User: The target is a bacterial DUF1508 domain-containing protein: MAKFVISRSTNAQYYFTFHGDNGERMLLSEMYVTKQSAINGAGAAKAASPYDKNYSRLTASNNQPYFLLKAENGQVLGVSETYSSTYARDTAIDTMKRTAPSASIVDNT

The starting antibody Fv, numbered sequentially along its heavy (H:) and light (L:) chains, is: VH: EVQLVESGGVVVQPGGSLRLSCAASGFTYIVLYSSWVRQAPGKGLEWVSLILFLGGTTYYADSVKGRFTISRDNSKNSLYLQMSSLRAEDTALYYCASETYDSWDYGDPFDYVWGKGTTVTVSS VL: DIQMTQSPSSLSASVGDRVTITCQASQVIDTALNWYQQKPGKAPKLLIYDASKLQTGVPSRFSGSGSGTDFTFTISSLQPEDIATYYCQQVYSYPYTFGPGTKVDIK

Co-folded model of the target and the binder:
Amino acid sequence: MAKFVISRSTNAQYYFTFHGDNGERMLLSEMYVTKQSAINGAGAAKAASPYDKNYSRLTASNNQPYFLLKAENGQVLGVSETYSSTYARDTAIDTMKRTAPSASIVDNT
Amino acid sequence: EVQLVESGGVVVQPGGSLRLSCAASGFTYIVLYSSWVRQAPGKGLEWVSLILFLGGTTYYADSVKGRFTISRDNSKNSLYLQMSSLRAEDTALYYCASETYDSWDYGDPFDYVWGKGTTVTVSS
Amino acid sequence: DIQMTQSPSSLSASVGDRVTITCQASQVIDTALNWYQQKPGKAPKLLIYDASKLQTGVPSRFSGSGSGTDFTFTISSLQPEDIATYYCQQVYSYPYTFGPGTKVDIK
Repeated sequence: MAKFVISRSTNAQYYFTFHGDNGERMLLSEMYVTKQSAINGAGAAKAASPYDKNYSRLTASNNQPYFLLKAENGQVLGVSETYSSTYARDTAIDTMKRTAPSASIVDNT
Repeated sequence: EVQLVESGGVVVQPGGSLRLSCAASGFTYIVLYSSWVRQAPGKGLEWVSLILFLGGTTYYADSVKGRFTISRDNSKNSLYLQMSSLRAEDTALYYCASETYDSWDYGDPFDYVWGKGTTVTVSS
Repeated sequence: DIQMTQSPSSLSASVGDRVTITCQASQVIDTALNWYQQKPGKAPKLLIYDASKLQTGVPSRFSGSGSGTDFTFTISSLQPEDIATYYCQQVYSYPYTFGPGTKVDIK
């Protein structure tokens, strides 16, 4: 089941990840000082996720495609893993657009 | 598996400058944060600097503020420490460390990885 | 800055013994406390984060507890490969600070 997961980092901050229906991690956020800020960030990612214009399609230094999810104001909400092909990356974006808008937010701290 | 390799440590005179590099190898692309930690000969660990992944916010120990600059080049998967106005007390083994995303191991927490260190000697 | 102390500074114990190390912060740091192992000639290794959370791949004989200012690190059954210096580190506020270390040897 697709979900946003709130986790504690080893420097005592918070972050969220997005997981698809088969448990695959698809998005990693930046660090937040408080748990509530990470929850709010996950909410912003959820709200931004339906709209293709909020996804930036990029290529990493190892020549693998990845994407960013951005808020309307251009703020980066999260970054994907790298993928083996642009097809795989674009398929993951489509999956996220479909599943993230209704995903629950889970506290794993 | 992620490996971190530091380089650039040499003998340098007081007042000199030096740039340390930390290259990630293996399958790591995304980190939560990276840091530099140093250890003077026969002494304990001392935190030096930290950079957050998204946003790039940087933090420094008081002893190095204004002299050292941490930076990150995500396109090269590399972390840097630009050191200037070096002093004898900066002599140490410098480690880089990162909390990293391992995209190969879905469901697992991030790893926390240290390099082997690079030695900086500031000698008159 | 938050100062960290550790006790004892060194200890010797037999294989199989329970080993306990304490760490104190000069201010409340909630659970923002890590424990590291550094074997002679090697880089440190994170064992415990957030006071009590075991890092991936770390044997279950290692554990941590505490919150606020007082923290405890335990090796439930000391093994020969556990000879090392153990450091605590607060990660509550910048600058992050390490304890002075506790050297653990086998009798």

All structures and binding effects here are predictions, not measurements.

What does L:Y49→N do?

Advisor: L:Y49 is a framework residue that rests against target T10. The substitution is predicted to weaken binding, so the starting design remains the baseline. No reliable pose emerges for this candidate, but the smaller, polar asparagine probably cannot cover the threonine as the ring does.

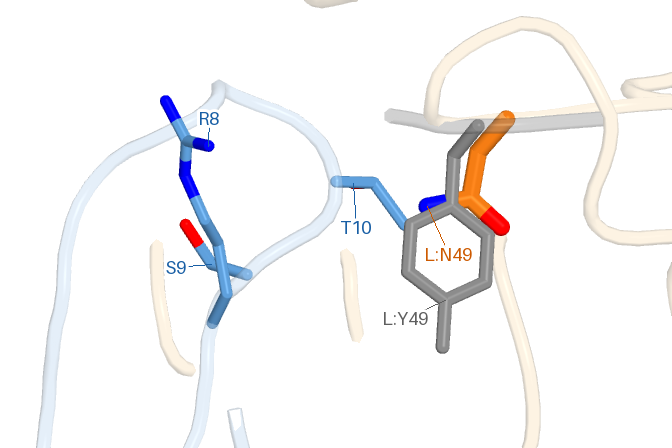
L:Y49→N is shown with the old side chain in gray, the new one in orange, and target R8, S9 and T10 in blue. Throughout, dashed lines are the polar contacts of just the one model drawn; the text counts only contacts that most of the models share.

User: What about H:L32→F?

Advisor: This CDR-H1 leucine nestles among target Y15, L28 and M31. With phenylalanine, the candidate is predicted to bind worse and is dropped. Its placement is too uncertain to read contacts from, though a rigid ring may be too bulky for this hydrophobic patch.

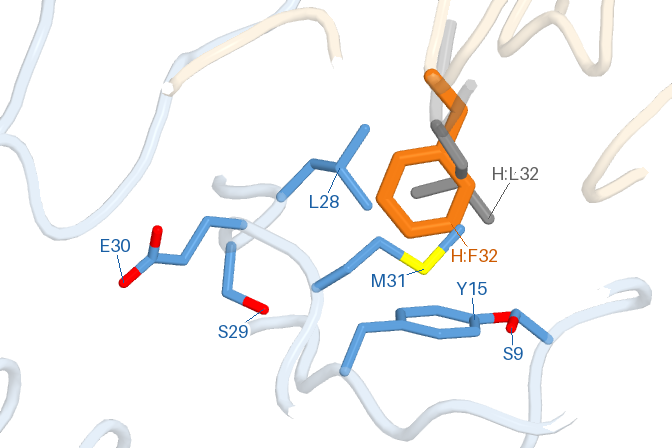
H:L32→F is shown near target Y15, L28 and M31.

User: And L:V91→I?

Advisor: L:V91, in CDR-L3, lies against target N11. Isoleucine is predicted to impair binding severely, so valine stays. There is no trustworthy pose to inspect, but such a penalty for one extra carbon suggests a tight space.

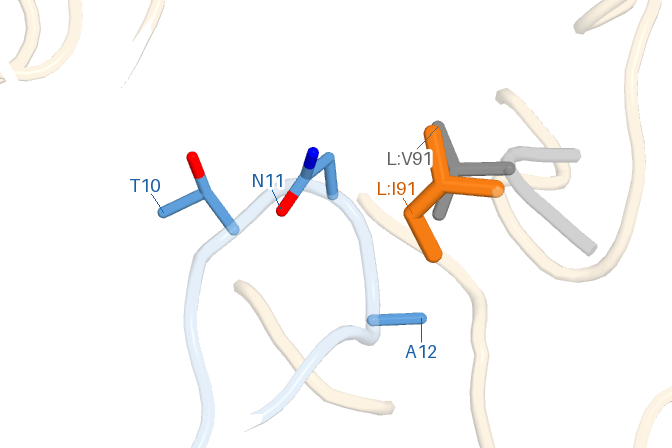
L:V91→I appears beside target T10, N11 and A12.

User: How does H:G55→R fare?

Advisor: The glycine, in CDR-H2, has no consistent contact with the target. Arginine is predicted to strengthen binding, and this candidate becomes the baseline. The new side chain lies along target E30 and forms a salt bridge with it, while H:F27 gains contact with target N62. Pairing a positive charge with that glutamate is the likely benefit.

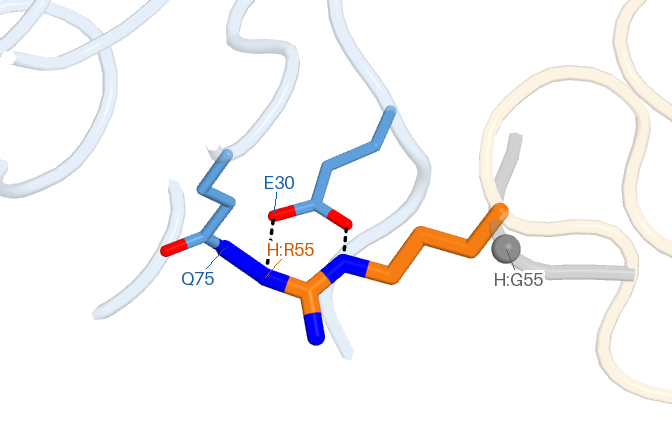
H:G55→R is drawn with target E30 and Q75.

User: What happens with H:Y101→G?

Advisor: This CDR-H3 tyrosine leans on target R25. The candidate is predicted to bind better, so glycine joins H:R55 in the baseline. Glycine makes no lasting target contact itself, but H:F110 now reaches R25. Removing the ring may give the loop room or flexibility to settle more favorably.

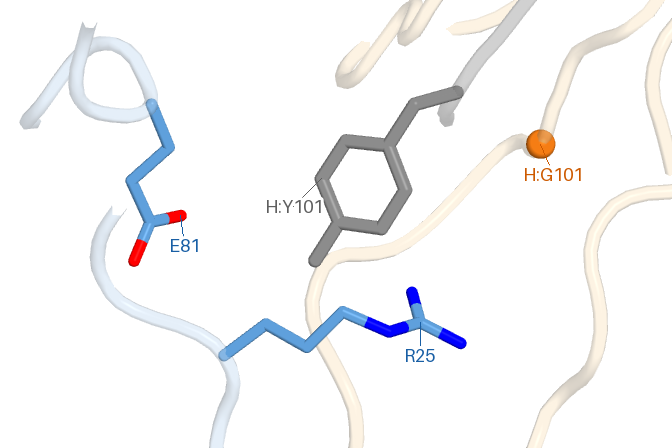
H:Y101→G is shown with target R25 and E81.

User: What about H:F110→W?

Advisor: H:F110, in CDR-H3, touches target Y15, R25 and L28. Tryptophan is predicted to weaken binding and is not kept. It retains those neighbors and adds a hydrogen bond to Y15, and other contacts appear, including a hydrogen bond from L:T31 to target R8. These gains do not explain the result; the larger ring may be awkward to accommodate.

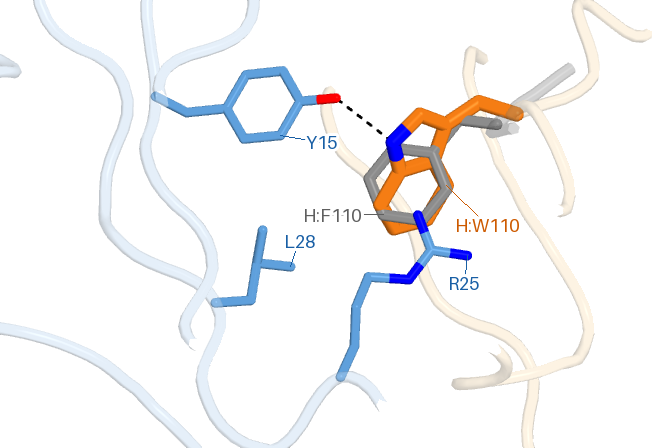
H:F110→W appears among target Y15, R25 and L28.

User: And H:Y33→T?

Advisor: This CDR-H1 tyrosine hydrogen-bonds to target T10 and sits against N11. The candidate is predicted to bind far worse, leaving the baseline as it is. Its binding geometry is uncertain, but threonine, despite having a hydroxyl, is probably too short to take over the tyrosine's role.

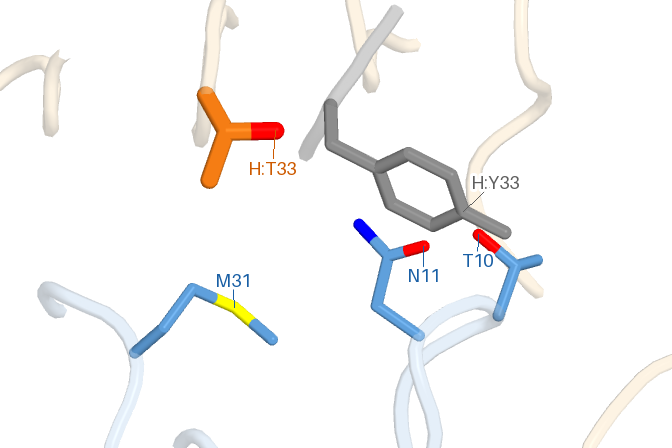
H:Y33→T is drawn near target T10, N11 and M31.

User: What does H:D108→Q do?

Advisor: H:D108, in CDR-H3, has a backbone hydrogen bond with target R25. Predicted binding is about the same, so aspartate stays. Glutamine keeps that bond, which plausibly depends little on the side chain at this position.

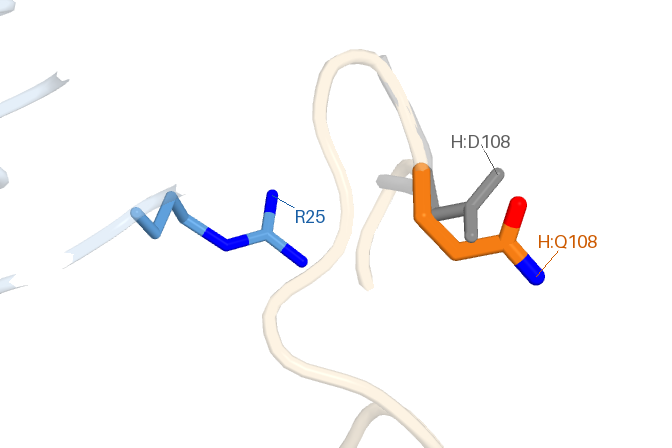
H:D108→Q is shown beside target R25.

User: How about H:I30→L?

Advisor: In the baseline, this CDR-H1 isoleucine only grazes target R25 and L28. Leucine is predicted to improve binding and is carried forward. It settles against target L28, suggesting that branching farther from the backbone suits this surface. Meanwhile H:F110 loses contact with target R25, and H:R55 loses its packing against target E30 but retains the salt bridge.

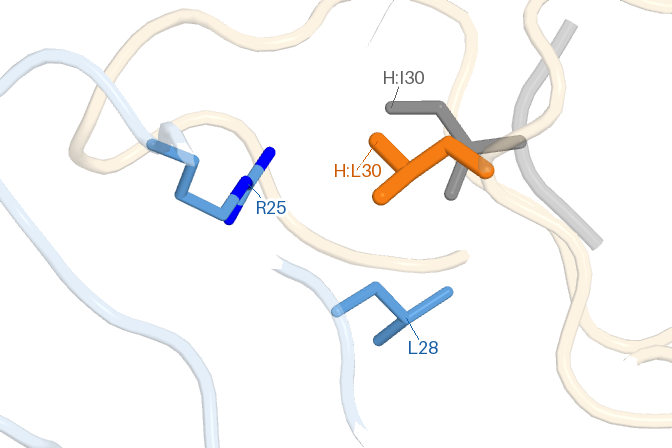
H:I30→L appears with target R25 and L28.

User: What does L:V91→I do on this baseline?

Advisor: The valine still contacts target N11. Once again, isoleucine is predicted to weaken binding greatly and is rejected. Here it touches both N11 and A12, and H:Y29 gains contact with target Y66 and V79. The added contacts do not account for the loss, though crowding of the target's N11 loop would fit both attempts.

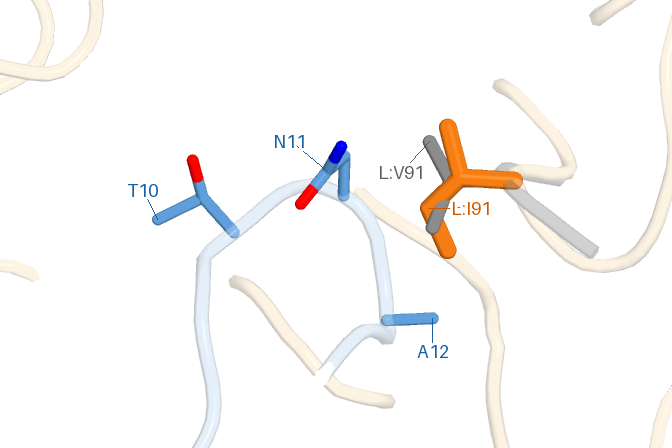
L:V91→I is drawn next to target T10, N11 and A12.

User: And H:L30→F?

Advisor: The leucine rests on target L28. Phenylalanine is predicted to impair binding, so leucine remains. The ring only skims target R25 and L28, and the backbone hydrogen bond between H:D105 and R25 disappears, although H:R55 regains its packing on target E30. Since leucine also outperforms isoleucine, shape seems to matter more here than hydrophobic bulk.

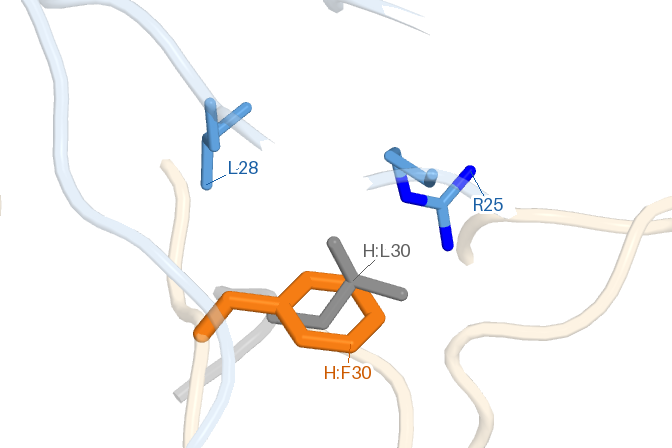
H:L30→F is shown near target R25 and L28.

User: What happens with L:D50→S?

Advisor: This CDR-L2 aspartate sits against target R8 in a salt bridge. With serine, the candidate is predicted to bind much worse and is discarded. Serine hardly reaches target R8 or S9, and H:D105 loses its backbone bond with target R25. L:T31 picks up a hydrogen bond to R8, but that apparently cannot replace the charge pairing.

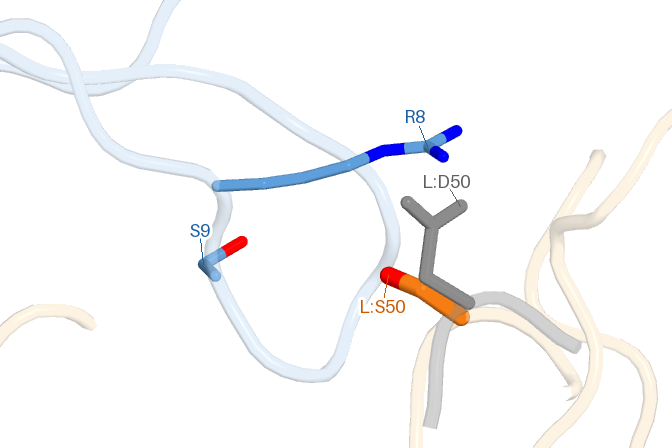
L:D50→S appears beside target R8 and S9.

User: What about H:Y106→W?

Advisor: This CDR-H3 tyrosine contacts target K3, H19 and G23, hydrogen-bonding to K3 and, backbone to backbone, to G23. The substitution is predicted to weaken binding and is not adopted. Tryptophan touches target G23 and E24 without those bonds, and H:W104 loses contact with target M26, L27 and L28. Despite gains elsewhere, the bulkier ring probably unseats this part of the loop.

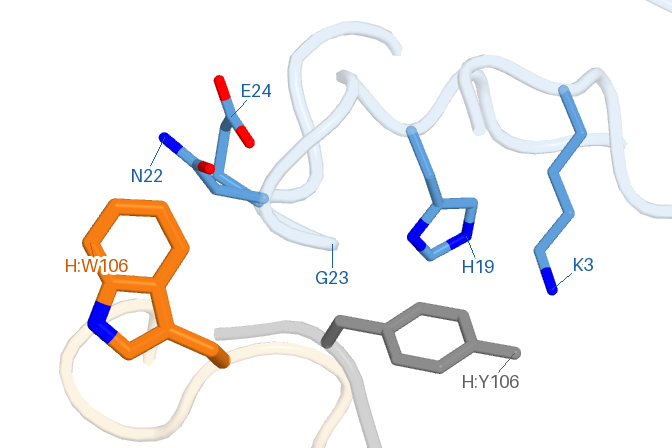
H:Y106→W is drawn with target K3, H19, G23 and E24.

User: And H:Y106→H?

Advisor: This replaces the same tyrosine against target K3, H19 and G23. Binding is predicted to be essentially unchanged, and the baseline keeps tyrosine. Histidine touches only G23, and H:D105 loses its backbone bond with target R25. H:W104 keeps its contacts, however, suggesting that they matter more than the tyrosine's hydrogen bonds.

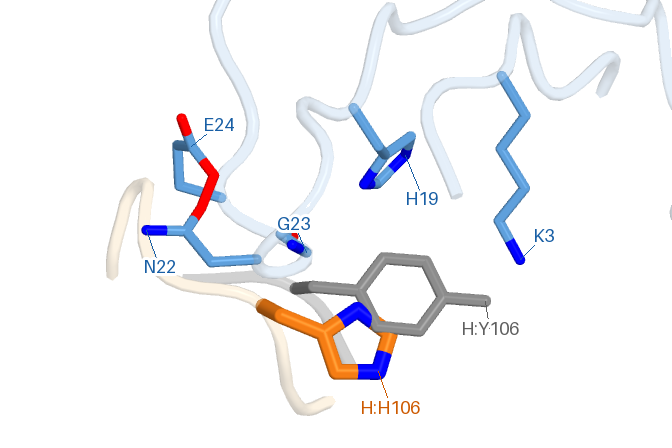
H:Y106→H is shown with target K3, H19, G23 and E24.

User: How does H:F110→N fare?

Advisor: In the current baseline, the phenylalanine rests only on target Y15. Asparagine is predicted to impair binding and is set aside. It hydrogen-bonds to Y15, but H:S103 and H:W104 lose their backbone bonds with target R25. New contacts arise in CDR-H1 and CDR-H2, yet trading hydrophobic packing for a small polar group likely loosens CDR-H3.

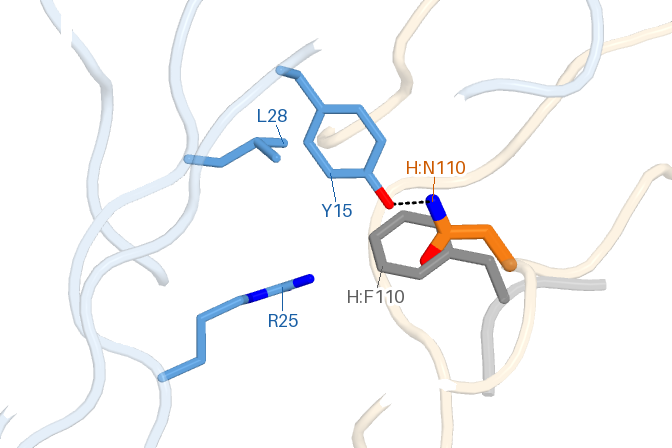
H:F110→N appears near target Y15, R25 and L28.

User: What about H:F110→L?

Advisor: The starting point is again phenylalanine against target Y15. This candidate is predicted to bind about as well, so the baseline stands. Leucine preserves the Y15 contact, and H:F27 gains contact with target A60, N62 and T82. A moderately sized hydrophobic side chain seems sufficient, aromatic or not.

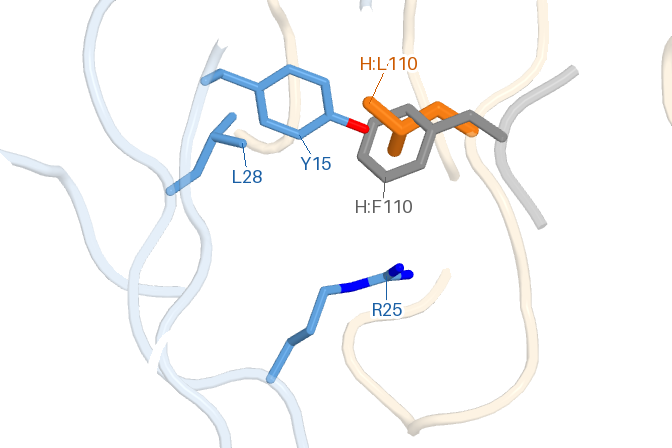
H:F110→L is drawn among target Y15, R25 and L28.

User: And L:Y94→W?

Advisor: This CDR-L3 tyrosine just brushes target N11 and Q13. Predicted binding hardly changes, and tyrosine is retained. Tryptophan only grazes Q13, while H:R55 regains packing on target E30. The position is probably too peripheral for either ring to contribute much.

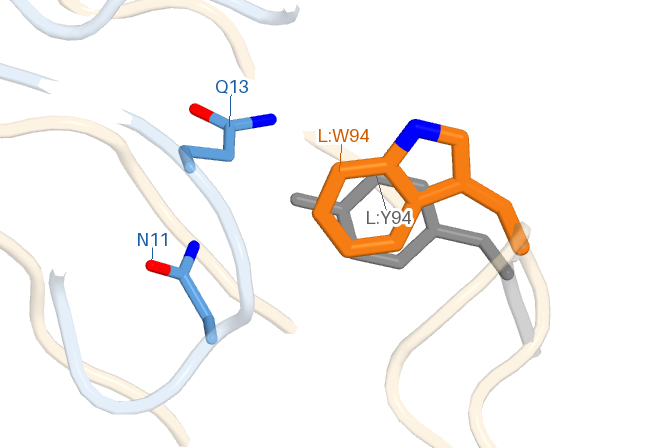
L:Y94→W is shown beside target N11 and Q13.

User: Which design is best overall?

Advisor: The baseline carrying H:I30→L + H:G55→R + H:Y101→G is predicted to bind far better than the start, with a confidently modelled interface.

Its sequence is: VH: EVQLVESGGVVVQPGGSLRLSCAASGFTYLVLYSSWVRQAPGKGLEWVSLILFLRGTTYYADSVKGRFTISRDNSKNSLYLQMSSLRAEDTALYYCASETGDSWDYGDPFDYVWGKGTTVTVSS VL: DIQMTQSPSSLSASVGDRVTITCQASQVIDTALNWYQQKPGKAPKLLIYDASKLQTGVPSRFSGSGSGTDFTFTISSLQPEDIATYYCQQVYSYPYTFGPGTKVDIK

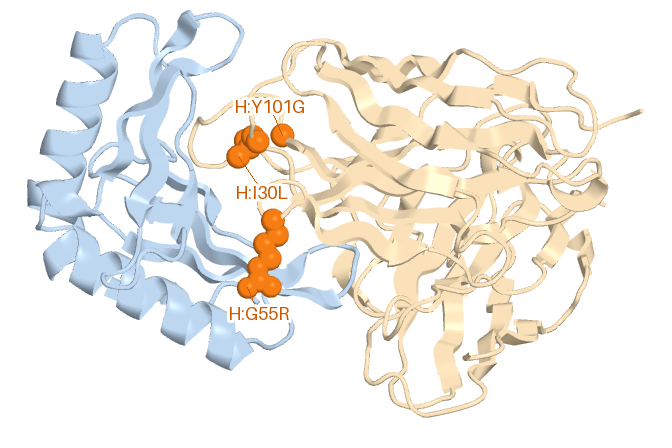
The whole final complex is shown with the target in pale blue, the binder in pale orange, and the side chains that differ from the start as orange spheres.

User: What does this target want from a binder?

Advisor: The predictions favor a close fit around target R8 through N11: a negative charge at L:50 for R8, tyrosines at H:33 and L:49 for T10, and compact valine at L:91 against N11. H:E99 and L:N34 also hydrogen-bond to T10, though no substitution tests them.

On the target's hydrophobic patch of Y15, L28 and M31, they favor leucines at H:30 and H:32, with phenylalanine or leucine at H:110. Nearby, arginine at H:55 complements target E30.

In CDR-H3, they favor glycine at H:101 and tyrosine or histidine at H:106. The modelled loop makes backbone hydrogen bonds with target R25 and lays H:W104, itself untested, across target R25 through L28. H:108 and L:94 tolerate the substitutions tried.

The predictions argue against removing the charge at L:50, shortening the tyrosines beside target T10, placing a small polar residue at H:110, or adding bulk at L:91, H:30, H:32, H:106 or H:110, even when the larger side chain brings new contacts.